Substitutions in an antibody Fv against a thioredoxin family protein

Target, a thioredoxin family protein from Gammaproteobacteria: AGQPVLLDWYADWCISCKVIEHEVLNAAQVQPQLAAFKLLRFDISASNAEQRSLLDRYQLFGPPALLFFAANGSEITADRVIGEINAGEFAQILTRVRGKLGL

Starting Fv: VH: DVQLQESGPSLVKPSQTLSLTCSVTGDSITENIRSWIRKFPGNRLEYMGYVYNRGQNNYNPSLKSRISITRDTSKNQYYLDLNSVTTEDTATYYCANGMMTYWGQGTLVTVSA VL: DIVLTQSPATLSVTPGNSVSLSCRASQSYGVGRHWYQQKSHESPRLLIKFVDTLNSGIPSRFSGSGSGTDFTLSINSVETEDFGMYFCQQTPNFIATFGGGTKLEIK

This is the structural model for those sequences.
Amino acid sequence: AGQPVLLDWYADWCISCKVIEHEVLNAAQVQPQLAAFKLLRFDISASNAEQRSLLDRYQLFGPPALLFFAANGSEITADRVIGEINAGEFAQILTRVRGKLGL
Amino acid sequence: DVQLQESGPSLVKPSQTLSLTCSVTGDSITENIRSWIRKFPGNRLEYMGYVYNRGQNNYNPSLKSRISITRDTSKNQYYLDLNSVTTEDTATYYCANGMMTYWGQGTLVTVSA
Amino acid sequence: DIVLTQSPATLSVTPGNSVSLSCRASQSYGVGRHWYQQKSHESPRLLIKFVDTLNSGIPSRFSGSGSGTDFTLSINSVETEDFGMYFCQQTPNFIATFGGGTKLEIK
């Protein structure tokens, strides 16, 4: 709705997803920067055909993944986060994405 | 029309660094992750790792201390460096695109004194 | 560590007959079950992605199925060009894991 989006691809069985939530998304150097984004989660825990079709459409192997969208709905594909990442690295990505979006 | 091609030496001595290049045409290496896979004698496949934008890398834990995957977007190439090789690293090495729908032809690297 | 066990290791079949290749995962999580074919002196070719989605350009005689830890690649009416190695792959982690392969050979 006119706000940039951070889309979080998640599953309950995904250990790396839980590490990212606790050690990266909640980190002090990350949390203030997330305020610029609407945070959405795509829960694929059931692994059903619809969820597999969405992964195929976005060309993702599975969780964990963090995708950025501009306010107009277009994805900033150059800055996807796929797999594990630490808080310092993610903070740098957030700075870069906010710069691209004028935030 | 996406094509990937591996290049590099076919023979490497033990304890040295194995270095390979993947040259990509018909696709930009910034569009998705870029992978290295190897096939050992006996038909066992091992995913080695990937490189992605802005240095986002992920490596098979079994190789983590020895492997580096890097890229040069101006040449549309990415690279494998495997340090401290032994004869157990003899394999055919492949590069592949993000969803592994396109693979290079493979290059056999023999590690031998 | 996730282990993918493929069975049988070798499957002999007369062209025209149908076969099924099995892949069993040691853990039952993930959405990424993929199947590859590798013929002699060729690179692997993706056949089936995400359990049951046929990759573009792959003949409809190939199909995939399964859930949980048990996944199957089926080939209806095997043709002579189908002989070779078949590998399953799991991608629930950021590092892909391959099965040990099944060799499909002429009976």

The site includes two target loops, Gln59 to Pro64 and Thr77 to Gly83, and a helix bearing Arg52, Leu55 and Asp56, along with Trp13, Ile44, Ser47, Ile93 and Arg96. Binder residues carry H: for the heavy chain or L: for the light chain, and target residues have no prefix. Numbering is sequential along each chain.

Every structure and outcome here is computed, and none has been tested in the laboratory. Each step alters the working design, the best so far, beginning with the starting Fv.

1. H:Tyr50 grazes Ile82 and Gly83, L:Tyr29 rests on Trp13, and L:Val31 sits against Ser47, Arg52 and Leu55. True or false: a variant with H:Y50H, L:Y29W and L:V31F would outperform the working design.

Prediction: False, it would fall far behind. No reliable pose emerges. Two larger side chains may crowd CDR-L1.

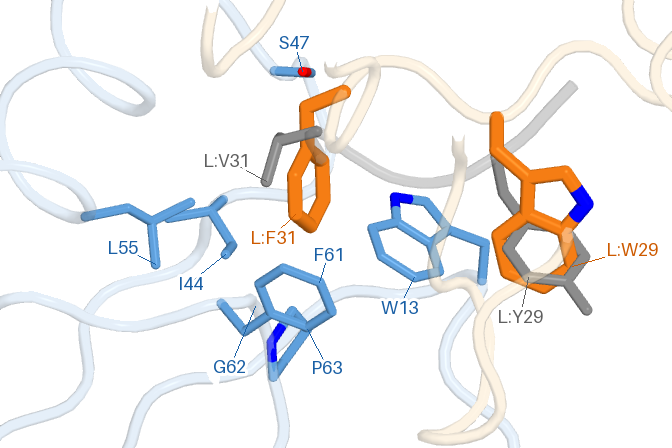
L:V31F and L:Y29W near Trp13, Ser47 and Leu55, with old side chains gray, new ones orange and target residues blue. Each close-up shows one of several predicted models, with close polar atoms joined by dashes; the discussion ignores those that don't recur across predictions.

2. L:Tyr29 touches Trp13, framework residue L:Lys49 forms a salt bridge with Asp56, and L:Phe50 in CDR-L2 lies along Arg52, Leu55 and Asp56. Is there any binding benefit from L:Y29L, L:K49E and L:F50Y?

Prediction: None, they are a large liability. The binder's placement is uncertain, but an acid facing Asp56 plausibly turns attraction into repulsion.

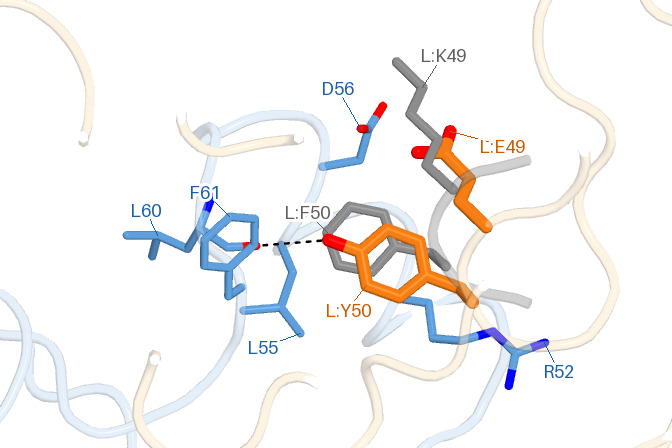
L:F50Y and L:K49E beside Arg52, Leu55 and Asp56.

3. In CDR-H2, H:Tyr50 skims Ile82 and H:Asn53 hydrogen-bonds to the Ala78 backbone, while L:Lys49 pairs with Asp56. Is binding diminished by H:Y50W, H:N53Y and L:K49Y?

Prediction: Yes, greatly. There is no dependable pose to inspect, though tyrosine cannot replace lysine's charge, and three bulkier residues may fit poorly.

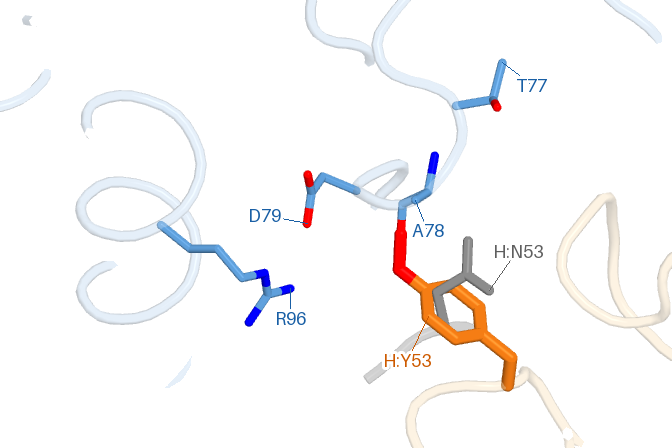
H:N53Y near Thr77, Ala78 and Asp79.

4. H:Tyr50 makes only light contact with Ile82 and Gly83, and L:Phe94 in CDR-L3 leans on Gly83. True or false: H:Y50T with L:F94Y would outperform the working design.

Prediction: False, the two would roughly tie, so the working design stays. L:Tyr94 hydrogen-bonds to the Phe61 and Gly62 backbone, H:Thr50 has no lasting contact, and the CDR-H2 hydrogen bonds rearrange. Gains and losses may cancel.

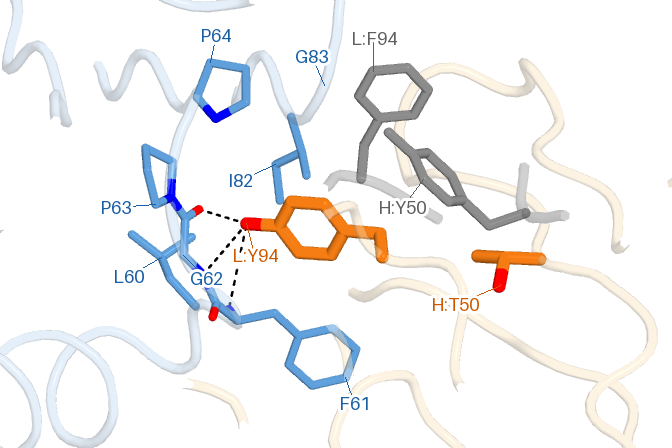
L:F94Y and H:Y50T around Phe61, Gly62, Ile82 and Gly83.

5. L:Lys49 pairs with Asp56, and L:Phe94 meets Gly83. Does binding benefit from L:K49Q and L:F94P?

Prediction: No, the pair is a liability and yields no trustworthy pose. Neutral glutamine cannot form the salt bridge, and proline may distort CDR-L3.

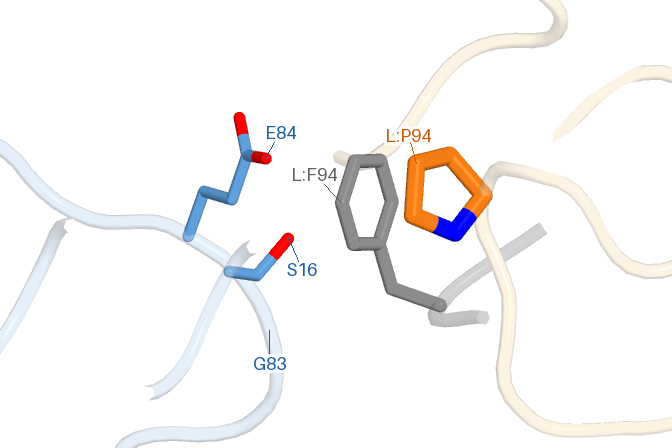
L:F94P near Ser16, Gly83 and Glu84.

6. L:Phe50 covers Arg52, Leu55 and Asp56, L:Thr53 brushes Asp56, and L:Thr91 in CDR-L3 touches Phe61. Is binding diminished by L:F50W, L:T53D and L:T91A?

Prediction: Yes, sharply, and the pose is unresolved. The new aspartate may repel Asp56, while alanine may give Phe61 less support.

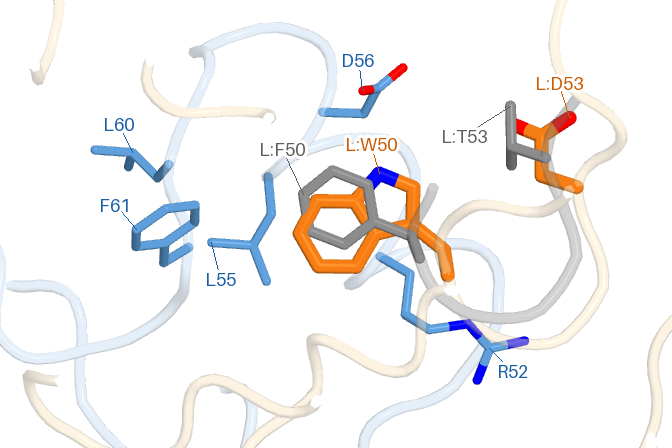
L:F50W and L:T53D beside Arg52, Leu55 and Asp56.

7. H:Ile33 in CDR-H1 touches Phe61, L:Phe50 lies on the Arg52 helix, and L:Phe94 meets Gly83. True or false: H:I33Y, L:F50W and L:F94Q together would outperform the working design.

Prediction: True, by a wide margin, and all three carry forward. H:Tyr33 contacts Leu60, Phe61 and Ile82 and hydrogen-bonds to the Phe61 backbone. L:Trp50 keeps the helix contacts and adds a hydrogen bond to Asp56, while L:Gln94 bonds to the Gly62 backbone. Each adds a polar group that finds a partner, which probably helps, though none can be credited alone.

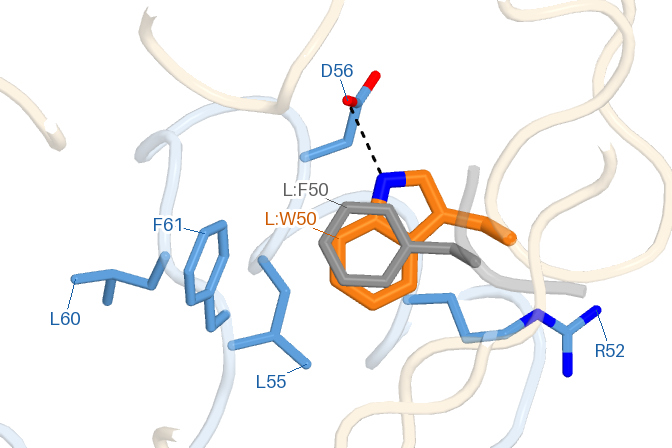
L:F50W beside Arg52, Leu55 and Asp56.

8. H:Tyr52 in CDR-H2 hydrogen-bonds to Arg80 and rests against it and Ile82, while L:Lys49 pairs with Asp56. Is there any binding benefit from H:Y52I and L:K49R?

Prediction: None, they do harm. L:Arg49 keeps the salt bridge, but H:Ile52 reaches only Ile82, and H:Glu31 loses contacts with Thr77 and Ala78. Removing the tyrosine's ring and hydroxyl seems the likelier cause.

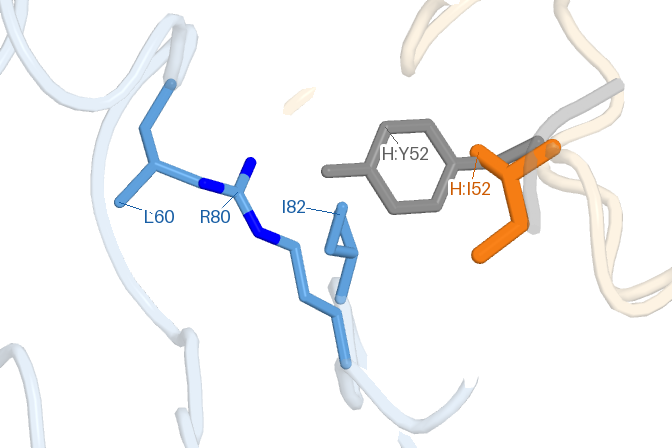
H:Y52I near Leu60, Arg80 and Ile82.

9. H:Gly98 in CDR-H3 just reaches Phe61, whose backbone now hydrogen-bonds to L:Thr91. Is binding diminished by H:G98R and L:T91K?

Prediction: Yes, severely, with no convincing pose. Two long, charged side chains probably suit the space around hydrophobic Phe61 poorly.

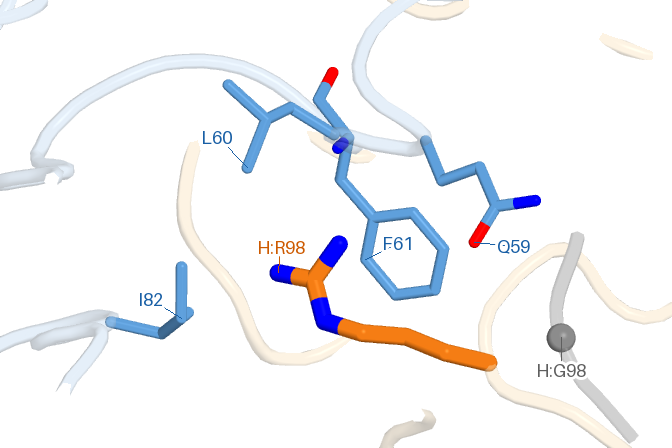
H:G98R near Gln59, Leu60 and Phe61.

10. H:Arg54 in CDR-H2 bonds to the Asp79 and Arg80 backbone and touches Ile93, close to the like-charged Arg96. L:Val31 nestles among Trp13, Ile44, Ser47 and Leu55, and L:Gln94 bonds to Gly62. True or false: H:R54E, L:V31A and L:Q94W would improve on the working design.

Prediction: False, they would do far worse. H:Glu54 and L:Ala31 make only glancing contacts, and L:Trp94 lies on Gly83 without the Gly62 bond. Lost packing and hydrogen bonds may both contribute.

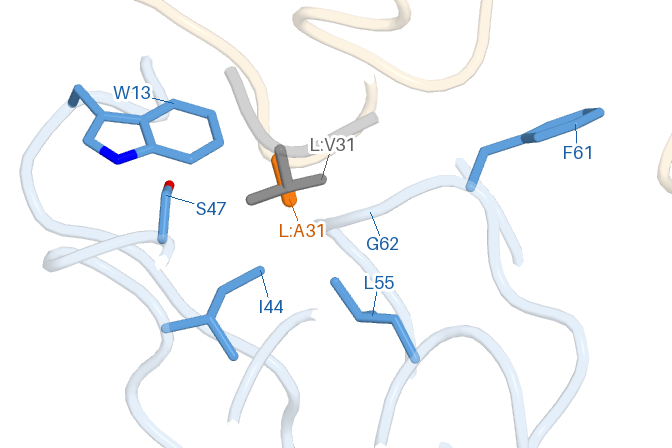
L:V31A among Trp13, Ile44, Ser47 and Leu55.

11. H:Met99 in CDR-H3 lies across Gln59, Leu60 and Phe61, and L:Gln94 bonds to Gly62. Does binding gain anything from H:M99Y and L:Q94V?

Prediction: Nothing, the cost is large. H:Tyr99 bonds to the Leu55 backbone and retains Gln59 and Phe61, but L:Val94 scarcely reaches the target and H:Glu31 loses contacts. Valine's side chain cannot hydrogen-bond, and the tyrosine ring may shift the fit.

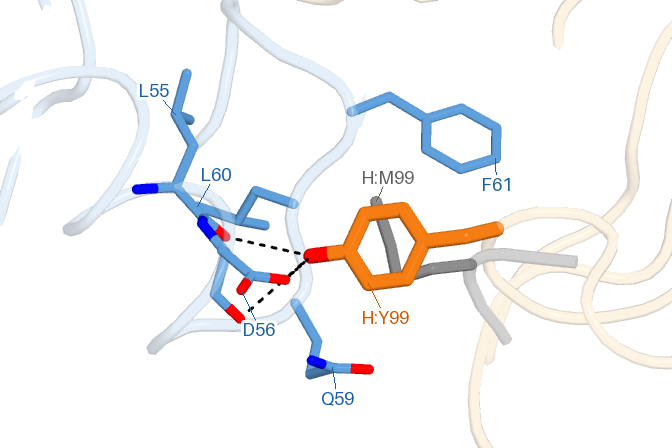
H:M99Y near Leu55, Gln59 and Phe61.

12. H:Arg54 holds the Asp79 and Arg80 backbone, and L:Trp50 hydrogen-bonds to Asp56. Is binding diminished by H:R54E and L:W50F?

Prediction: No, it is essentially undiminished, though the working design stays. H:Glu54 has no stable contact, and L:Phe50 keeps the helix packing without the Asp56 bond. New backbone bonds from H:Asn53 to Ala78 and Arg80, or relief of repulsion near Arg96, may compensate. This suggests that the light-chain substitutions matter more in step 10.

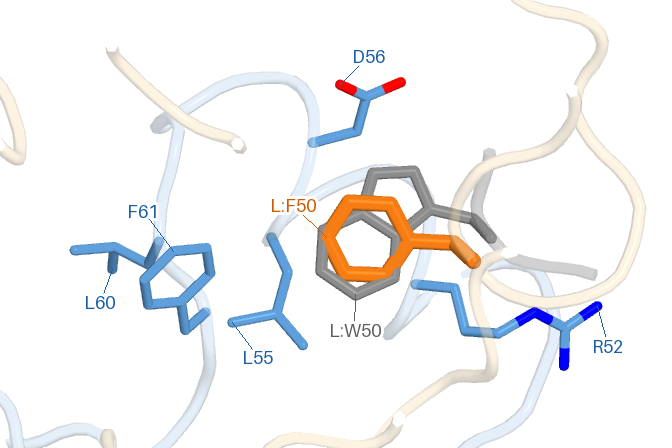
L:W50F beside Arg52, Leu55 and Asp56.

13. H:Met99 spans Gln59 to Phe61, and L:Val51 in CDR-L2 touches Arg52. True or false: H:M99L with L:V51L would outperform the working design.

Prediction: True, and both carry forward. H:Leu99 contacts Gln59 and Phe61, and L:Leu51 still meets Arg52. The contacts do not explain the gain, although leucine may simply fit more snugly.

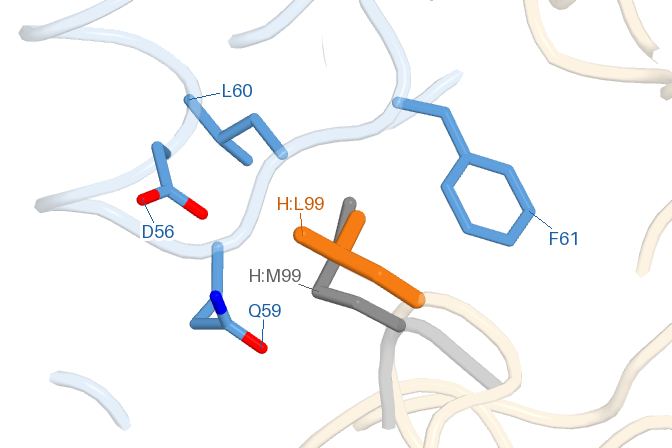
H:M99L near Gln59, Leu60 and Phe61.

14. H:Glu31 in CDR-H1 both presses against and hydrogen-bonds to Thr77, and L:Trp50 bonds to Asp56. Is there any binding benefit from H:E31N and L:W50F?

Prediction: None, they are a liability. H:Asn31 keeps the bond but not the packing, L:Phe50 lacks the Asp56 bond, and H:Gln56 loses its bond to Ile82. Since L:W50F is tolerated in step 12, the cause may be the shorter, neutral H:Asn31 or a lack of compensation here.

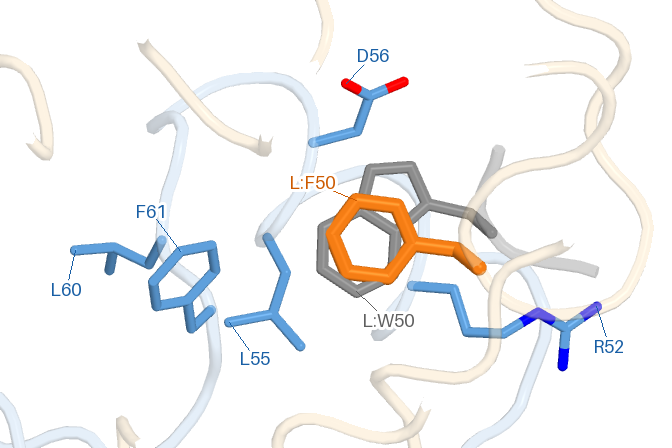
L:W50F with Arg52, Leu55 and Asp56.

15. L:Val31 contacts Trp13, Ser47 and Leu55, L:Asn93 brushes Phe61 and Pro63, and L:Gln94 bonds to the Gly62 and Pro63 backbone. Is binding diminished by L:V31Q, L:N93V and L:Q94Y?

Prediction: Yes, greatly. L:Gln31 bonds to Gln51 and the Ile44 backbone but leaves Trp13, and L:Val93 makes only faint contacts. L:Tyr94, unlike in step 4, finds no steady partner, and L:Thr91 loses its Phe61 bond. A looser hold on that loop probably outweighs the new bonds.

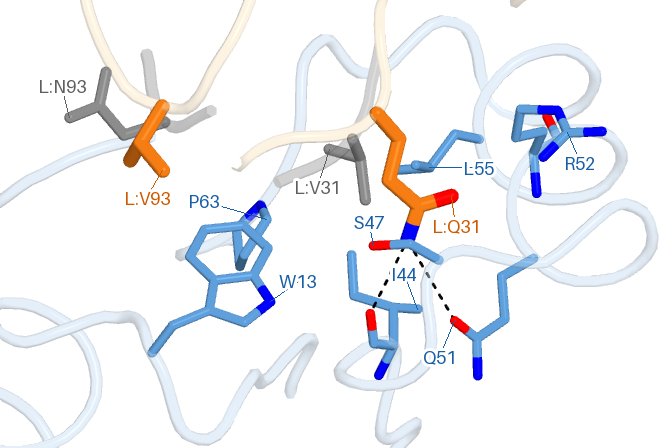
L:V31Q and L:N93V near Trp13, Ile44, Gln51 and Pro63.

The best design comes from step 13 and carries H:I33Y, H:M99L, L:F50W, L:V51L and L:F94Q. It is predicted to bind far better than the start, with moderate confidence in the modelled interface.

Final Fv: VH: DVQLQESGPSLVKPSQTLSLTCSVTGDSITENYRSWIRKFPGNRLEYMGYVYNRGQNNYNPSLKSRISITRDTSKNQYYLDLNSVTTEDTATYYCANGLMTYWGQGTLVTVSA VL: DIVLTQSPATLSVTPGNSVSLSCRASQSYGVGRHWYQQKSHESPRLLIKWLDTLNSGIPSRFSGSGSGTDFTLSINSVETEDFGMYFCQQTPNQIATFGGGTKLEIK

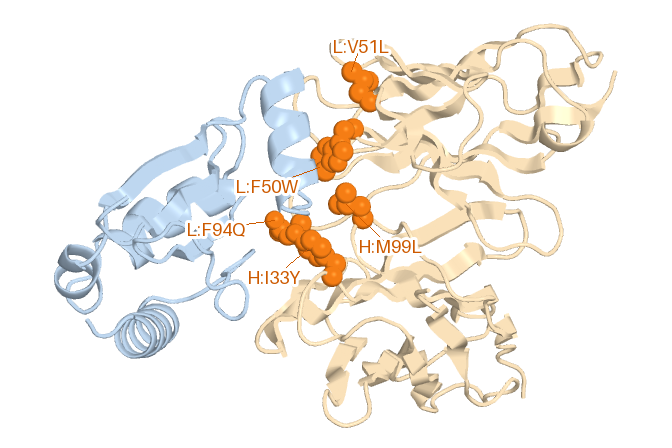
The final complex, with the target pale blue, the binder pale orange and side chains that differ from the start as orange spheres.

The predictions favor surrounding Phe61 with uncharged side chains: H:Tyr33, H:Tyr50, H:Leu99, H:Met100 and L:Thr91. They also favor hydrogen bonds to that loop's backbone from H:Tyr33, L:Thr91 and L:Gln94. On the helix, they favor an aromatic at L:50, with L:Leu51 alongside, a positive L:49 facing Asp56, and L:Asp52 facing Arg52. Elsewhere, the preferred design keeps compact, hydrophobic L:Val31 by Trp13 and Leu55, H:Tyr52 on Arg80 and Ile82, and H:Glu31 on Thr77.

They disfavor removing the charge at L:49, adding acids near Asp56, placing long charged residues beside Phe61, changing the size of L:Val31, and giving up the backbone bonds of L:Gln94. Because every step combines substitutions, each preference at a single position remains an inference.